The target was leucyl aminopeptidase from Pseudomonadota.

Target sequence: MLFKDYGPHLDEAFSESLDDIAARNARLIDAAGRASQVRFVDEAGNLLTGSLKPARKWTSVDGMGNLDVVPGEIATHVTDLRGSIVFSGTFLSTIPFAVKYKVVERLATLHIEGSAIVGFDSDHPGFRHDFASYLERHANHRRIEEFGIGTNLGIKGLYGRNAGFEERHPGLHLGLGGGEQGSHHLDLIFAKGTLAFDDRIVFDRAFTV

Starting minibinder sequence: MSKYVEIFIDLNSSDEEIKKKLKKEKKRIQKLRKNKKAIARMFEAFYNATQAARKRGYKYVIYVVPV

In silico complex, binder last:
């Protein structure tokens, strides 16, 4: 397990107690289990929705027995995500988008149907090329395989380091691709936006569960 | 180039030897980094991950920590 890319931010990633993160993860998963819809509202007021099914498991990364050491994530698979949402944030991938783009503000609008990126708009010519190239490189790269929520309140910001702790940052991340030969996982880690289970807000700059 | 501490854990070691190794490396890194509470929490997570790897039949684990 390697933490080279964390630099000075290693202390942030472990500044909240494991017990507090585990309790937060448990409360969020319990709230999701009583809901039928997840909702994300981006910084511009656009809506992304998907179905929550009671039988579908959430993973919980809380530092209590995971191989993944850095705590602060719950994640599931949502098969019917739909909406067009503005992306501000950073990336985590073996393809180093974060090295080139760092932390971005309003870089793209993502068009999502059936938990797939069906299109996007961006005013950044380099990103239009790079992201279009990523989406074309493998059929699986368009698929959102992970609906993730970072839950580590110790992590105070996104830093564009392409480091594993950044997806633990409070808020939404969407994981594209991975899990197939030749497929490169790409996390889109959102700096802004509100999460709700049904009509109950569970995250808006702070957790409310 | 950043300086690193590399922690090699042989999972054929006894639990007592693993705990002793992690305690020693925790104290070493706490002398090298300012936030001693965060390092202690990191080693709590390291111990839990080490035990998870041992239960899954892994032979070793390596932690590479910037200092």
């Amino acid at each position: 397990m390697l933490f080279k890319d964390y630099g000075p931010h290693l202390d942030e990633a472990f500044s909240e107690s494991l017990d507090d993160i585990a309790a937060r993860n448990a409360r969020l998963i319990d709230a999701a289990g009583r809901a039928s819809q997840v909702r994300f509202v981006d910084e511009a007021g656009n809506l992304l929705t998907g179905s929550l099914k009671p039988a579908r498991k959430w993973t919980s990364v809380d530092g209590m027995g995971n191989l993944d050491v850095v705590p602060g994530e719950i994640a599931t698979h949502v098969t019917d995500l739909r909406g067009s949402i503005v992306f501000s944030g950073t990336f985590l991938s073996t393809i180093p988008f974060a090295v080139k783009y760092k932390v971005v503000e309003r870089l793209a609008t993502l068009h999502i149907e059936g938990s797939a990126i069906v299109g996007f708009d961006s005013d950044h010519p380099g990103f239009r090329h790079d992201f279009a190239s990523y989406l074309e490189r493998h059929a699986n790269h368009r698929r959102i395989e992970e609906f993730g929520i970072g839950t580590n309140l110790g992590i105070k910001g996104l830093y564009g380091r392409n480091a594993g702790f950044e997806e633990r940052h409070p808020g939404l991340h969407l994981g594209l691709g991975g899990g197939e030969q030749g497929s490169h996982h790409l996390d889109l880690i959102f700096a802004k936006g509100t999460l709700a289970f049904d009509d109950r807000i569970v995250f808006d700059r702070a957790f409310t569960v | 180039m950043s300086k690193y501490v590399e922690i090699f854990i042989d999972l054929n070691s006894s639990d007592e030897e693993i705990k002793k190794k992690l305690k020693k490396e925790k104290k070493r890194i706490q002398k090298l980094r300012k936030n001693k509470k965060a390092i202690a929490r990191m080693f709590e997570a390291f111990y839990n991950a080490t035990q998870a790897a041992r239960k899954r039949g892994y032979k070793y684990v390596i932690y590479v920590v910037p200092v």

All structures and binding effects described here are model predictions, and experiments might show otherwise.

## Step 1: positions 48 and 49

The binder's second helix received N to S at position 48 and A to F at position 49. N48 had hydrogen-bonded to the target's G63 backbone and touched M64, while A49 had grazed target M1, N66, L67 and V69. The variant ranked far worse than the starting design, which remained the parent. S48 bonded to the target backbone at G63 and G65, and F49 pressed against M1, L67 and V69, where its ring may have been too bulky.

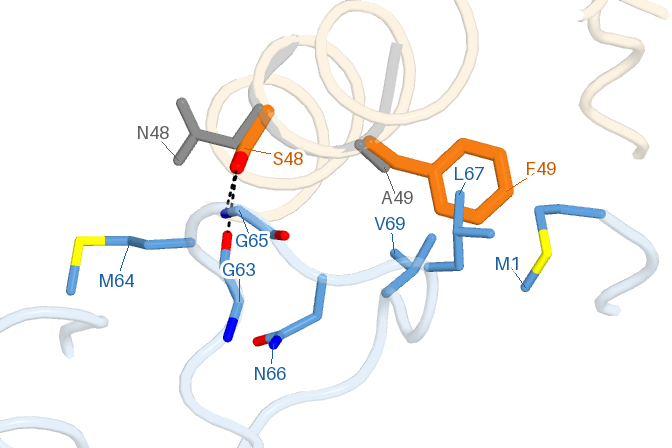
N to S at position 48 and A to F at position 49 (old side chains gray, new orange), with target M1, G63, G65, L67 and V69 (blue). In every panel, a dashed line is a polar contact in that particular model; the discussion ignores those that don't recur across predictions.

## Step 2: positions 41 and 44

The edits were R to Y at position 41 and E to A at position 44. R41 had lain along target F14, E16 and S17 and bonded to the S15 backbone; E44 had touched target L18. The pair was predicted to be tolerated, without gain, and was not kept. Y41 covered target F14 through S17, perhaps offsetting the lost hydrogen bond, and binder A45 took over the L18 contact.

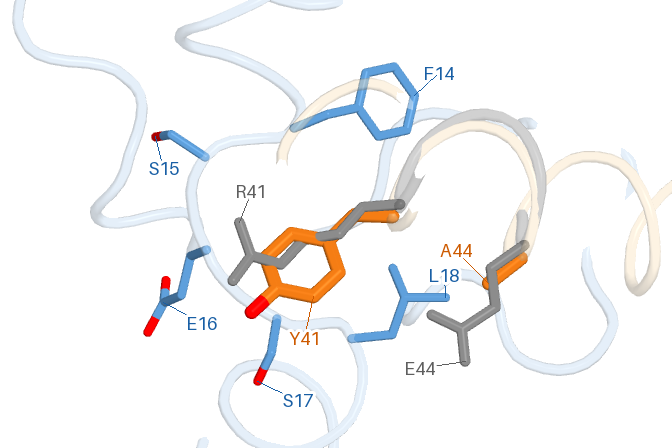
R to Y at position 41 and E to A at position 44, with target F14 through L18.

## Step 3: positions 41 and 62

R to N at position 41 shortened the side chain facing target F14 through S17. It came with T in the second strand, through I to T at position 62, whose backbone had paired with target M1. The design ranked better and became the parent. N41 hydrogen-bonded to the target's F14 and E16 backbone, and T62 kept the pairing. A short amide may suit this exposed backbone better than a flexible arginine, although neither edit was tested alone.

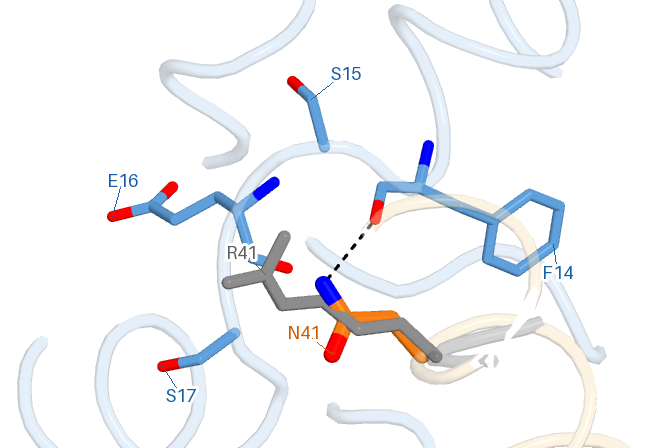
R to N at position 41, with target F14 through S17.

## Step 4: positions 52 and 64

A to R at position 52 accompanied V to L at position 64. A52 had touched target G65, and V64 had lain along target M1 through K4. Predicted binding was about unchanged, and the parent stayed. R52 additionally reached target L67, whereas L64 lost target F3 and K4, so gains and losses may have cancelled.

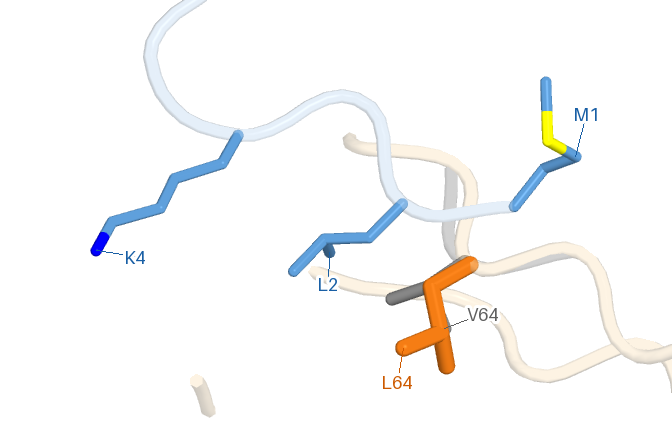
V to L at position 64, with target M1, L2 and K4.

## Step 5: positions 45 and 48

A to L at position 45 enlarged a residue touching target L18, and N to W at position 48 replaced the partner of target G63. The modelled interaction got much weaker. L45 met target F14 and P71 instead of L18, and W48 touched M64 without the G63 bond. This helix face probably sat too close to the target for such bulk.

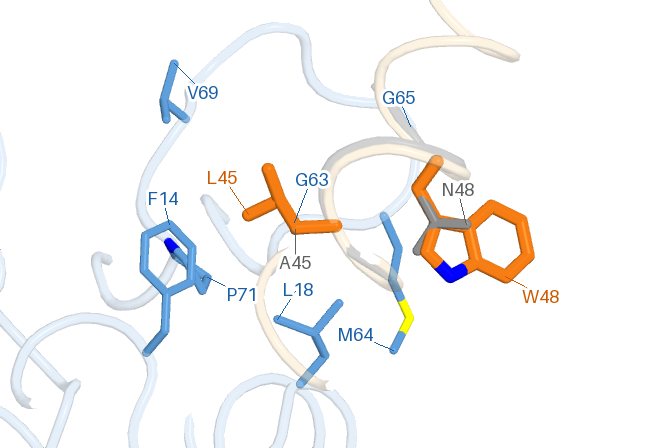
A to L at position 45 and N to W at position 48, with target F14, L18, G63, M64 and P71.

## Step 6: positions 4 and 28

This step combined Y to E at position 4 with R to E at position 28. Binder Y4 had rested against target K4, while R28 had no lasting target contact. The edits were predicted to boost binding and were carried forward in a new parent. Neither glutamate steadily touched the target. Elsewhere, binder F46 moved from target F3 to Y6, and binder Y60 replaced V64 in a backbone bond to target M1. The contacts did not explain how the edits produced the gain.

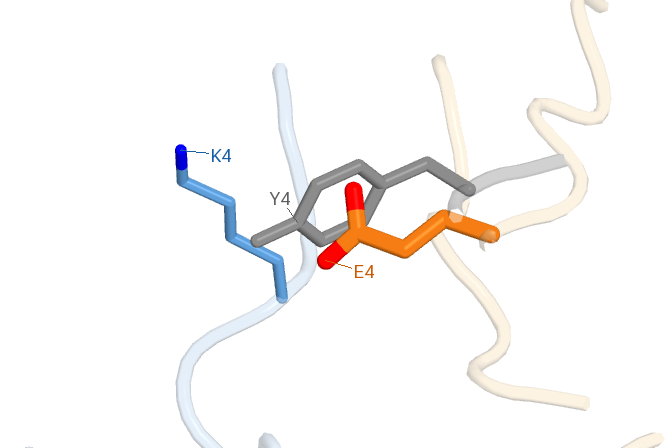
Y to E at position 4, with target K4.

## Step 7: positions 41 and 44

N to R at position 41 replaced the amide bonded to target F14 and E16. E to K at position 44 reversed a charge beside target L18 and the acidic D19. The result was a far poorer predicted binder. R41 bonded to the target backbone at F14 and S15, and K44 formed no salt bridge with D19. Losing the asparagine's fit may have contributed, consistent with step 3.

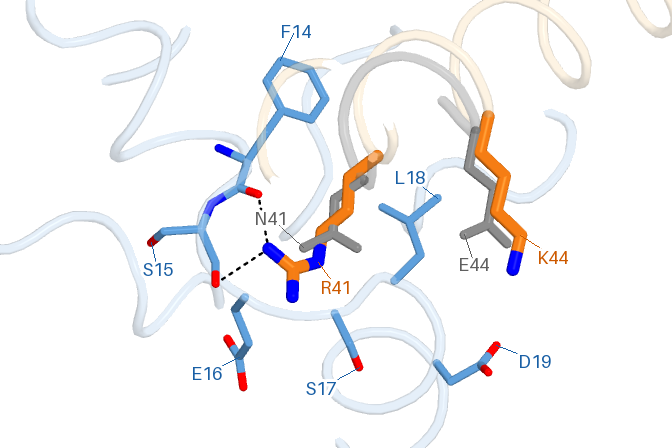
N to R at position 41 and E to K at position 44, with target F14 through D19.

## Step 8: positions 48 and 63

N to R at position 48 was paired with Y to L at position 63. N48 had engaged target G63 and M64, and binder Y63 had touched target F3 and V69. The variant ranked worse. L63 traded target V69 for M1, while R48 kept only M64, making the missing G63 hydrogen bond a plausible cost.

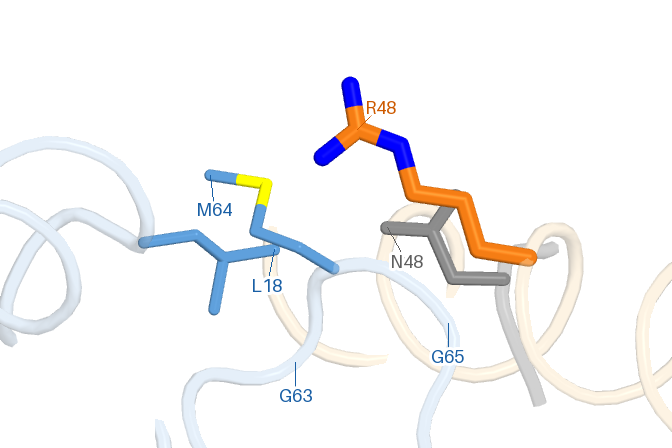
N to R at position 48, with target G63, M64 and G65.

## Step 9: positions 45 and 56

A to V at position 45 and R to F at position 56 altered residues touching target L18 and L67, respectively. Together they were predicted to diminish binding sharply. F56 retained L67, and V45 added target F14, G63, V69 and P71. Those extra contacts may have reflected crowding by a branched side chain, which also favors helices less than alanine does.

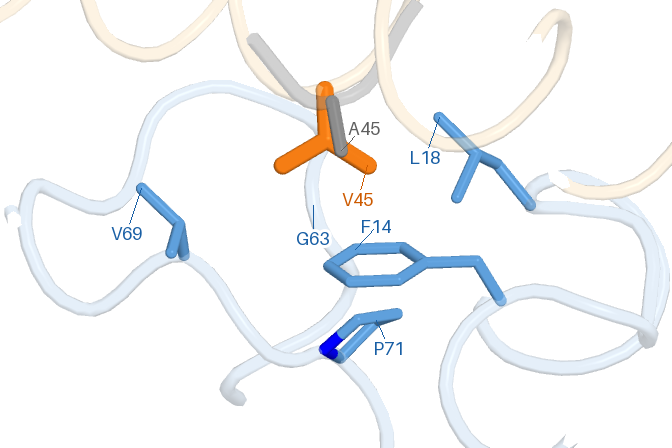
A to V at position 45, with target F14, L18, G63, V69 and P71.

## Step 10: positions 48 and 62

Next came N to I at position 48, facing target G63 and M64, and T to W at position 62, lying along target M1 through F3. The design ranked far below the parent. W62 preserved the strand contacts, but I48 could not supply the side-chain hydrogen bond to G63. That loss or the tryptophan's bulk could have been responsible.

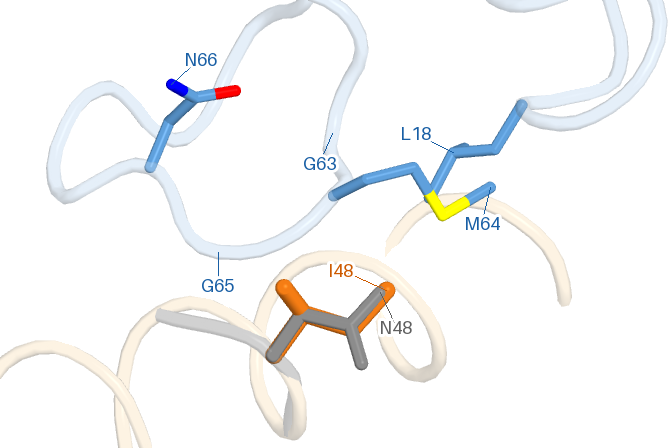
N to I at position 48, with target G63 through N66.

## Step 11: positions 42 and 63

The edits were M to Y at position 42 and Y to F at position 63. M42 had nestled against target L10 and F14, and Y63 against target F3 and V69. The modelled interaction weakened greatly. Y42 kept the same partners, while F63 shifted to target M1. A rigid ring may fit the L10 and F14 patch less well than pliable methionine.

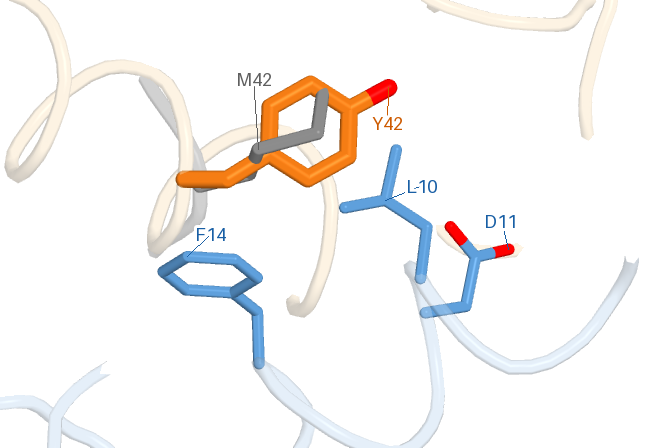
M to Y at position 42, with target L10, D11 and F14.

## Step 12: positions 42 and 62

M to I at position 42, against target L10 and F14, came with T to V at position 62, whose backbone had bonded to target M1 and F3. The pair was predicted to be highly damaging. I42 retained its neighbors, but V62 kept only M1. Branching at position 42 or altered strand pairing may have spoiled the fit.

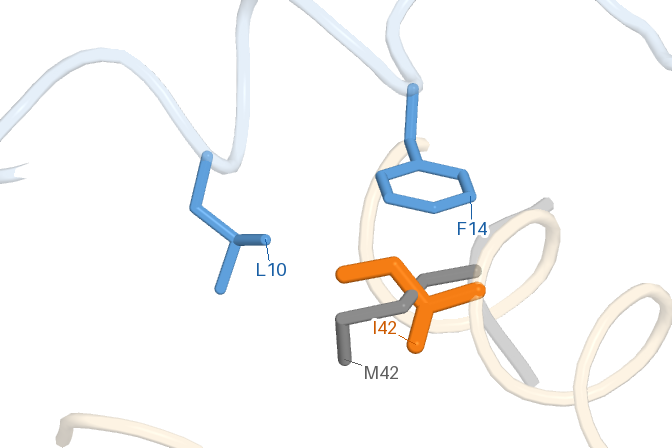
M to I at position 42, with target L10 and F14.

## Step 13: positions 45 and 52

A to P at position 45 and A to G at position 52 replaced alanines touching target L18 and G65. This variant ranked much worse. P45 added target F14 and V69, and G52 only brushed L67. Proline and glycine both tend to destabilize helices, a likely cause here.

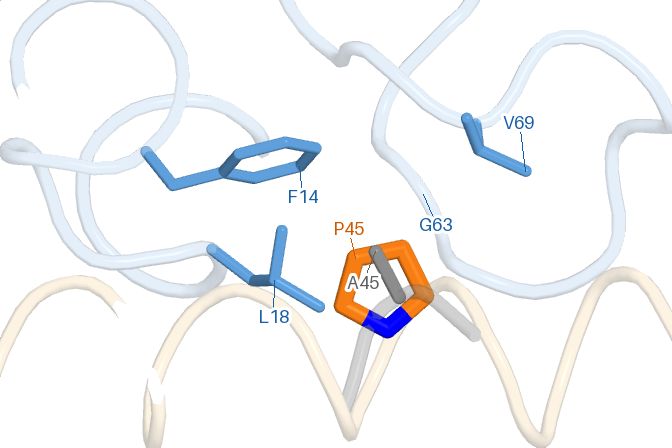
A to P at position 45, with target F14, L18 and V69.

## Step 14: positions 39 and 46

I to T at position 39 was combined with F to L at position 46. I39 had grazed target L10, and F46 had contacted target Y6. The design was a poorer predicted binder. T39 made no stable contact, and L46 turned to target F3 and V69. Reduced hydrophobic bulk may have loosened the helix's seating.

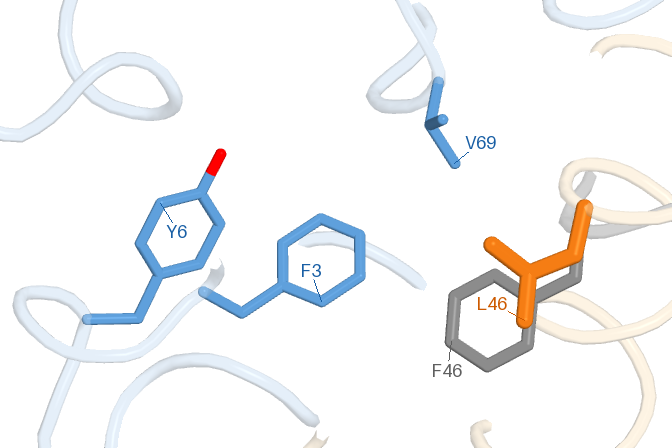
F to L at position 46, with target F3, Y6 and V69.

## Step 15: positions 37 and 42

K to Y at position 37 changed a residue skimming target F14 and S15, and M to K at position 42 changed the partner of target L10 and F14. Predicted binding fell steeply. Y37 stayed peripheral, while K42 formed salt bridges with target D5 and D11 but left L10. The bridges probably did not repay placing a charge at a hydrophobic patch.

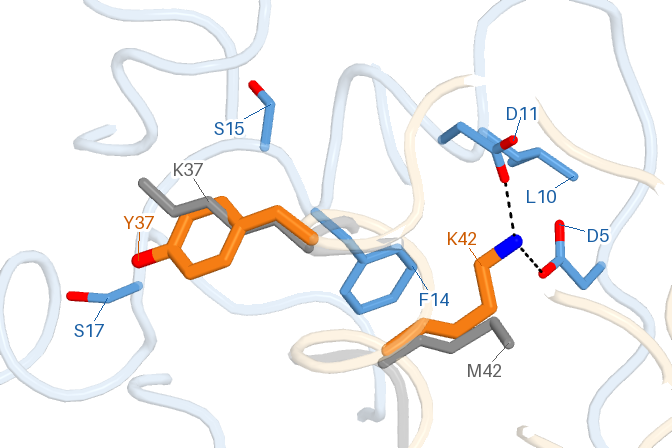
K to Y at position 37 and M to K at position 42, with target D5, L10, D11, F14 and S15.

## Step 16: positions 33 and 39

R to Y at position 33 accompanied I to F at position 39. R33 had formed a salt bridge with target D11 and touched L10, which I39 only grazed. The edits were predicted to diminish binding. Y33 hydrogen-bonded to D11, perhaps an inadequate substitute for the charge pair, and F39 found no steady partner.

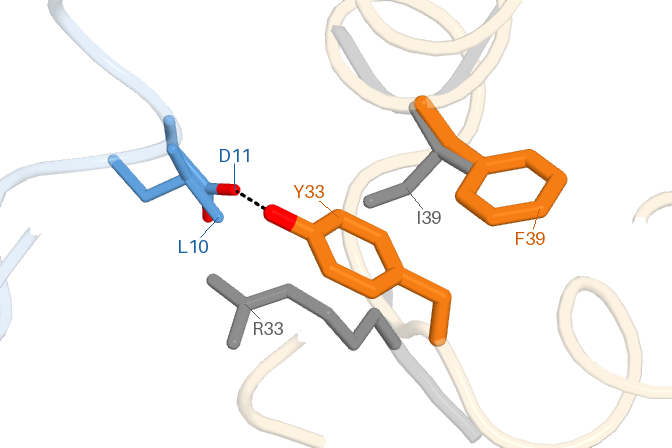
R to Y at position 33 and I to F at position 39, with target L10 and D11.

## Step 17: positions 37 and 63

K to E at position 37, at the fringe of target F14 and S15, joined Y to F at position 63, against target F3 and V69. The variant ranked worse. E37 lacked lasting contacts, and F63 moved to target M1, as in step 11. The tyrosine hydroxyl may therefore have helped orient the ring.

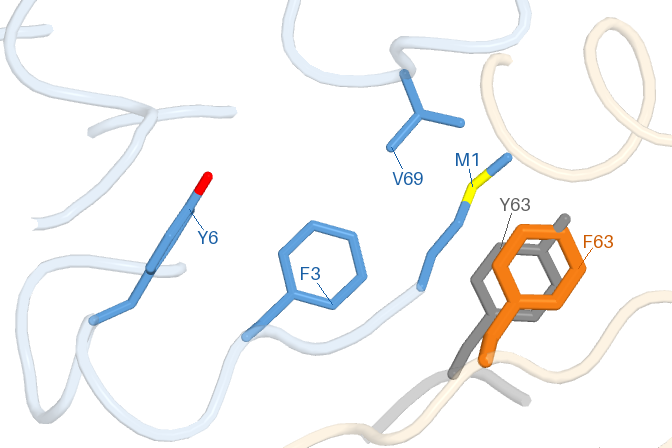
Y to F at position 63, with target M1, F3 and V69.

## Step 18: positions 38 and 48

A to M at position 38 enlarged a residue touching target F14, and N to Q at position 48 lengthened the amide bonded to target G63. The modelled interaction became far weaker. M38 reached target D11, which binder N35 lost. Q48 still touched target G63 and M64 but lacked the hydrogen bond, suggesting that the amide's reach mattered.

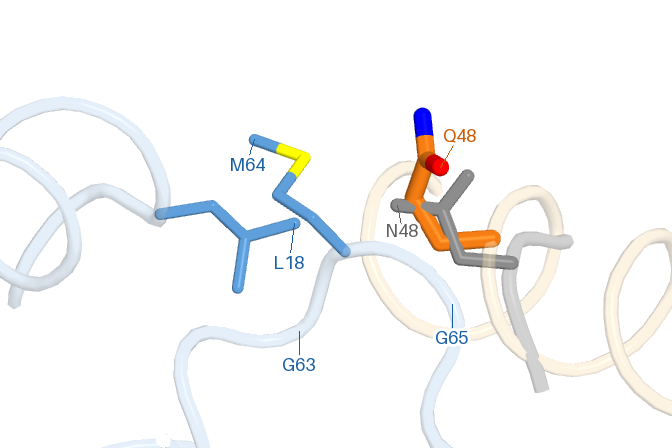
N to Q at position 48, with target G63, M64 and G65.

## Final design and target preferences

The best design came from step 6 and ranked far better than the start. It carried Y to E at position 4, R to E at position 28, R to N at position 41 and I to T at position 62.

Final sequence: MSKEVEIFIDLNSSDEEIKKKLKKEKKEIQKLRKNKKAIANMFEAFYNATQAARKRGYKYVTYVVPV

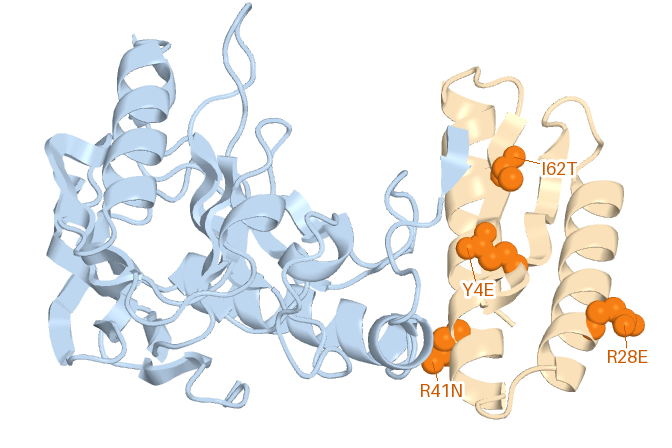
The final complex, with the target pale blue, the binder pale orange and side chains differing from the start as orange spheres.

Because edits came in pairs, preferences at single positions remained inferences. The predictions favored a binder with a closely seated helix and a strand, at positions 60 to 64, paired through its backbone with target M1 and F3. On the helix, they favored short amides, N41 and N48, for the target backbone at F14, E16 and G63. They also favored flexible, hydrophobic M42 against target L10 and F14, small A45 beside target L18, and aromatic F46 against target Y6. Outside the helix, they favored positively charged R33 opposite target D11, and Y63 against target F3 and V69.

The predictions disfavored designs with larger residues at binder positions 45 or 49, helix-breaking residues, any tested replacement of N48, or an aromatic, branched or charged residue at position 42. Extra contacts and new salt bridges were not by themselves enough to improve predicted binding.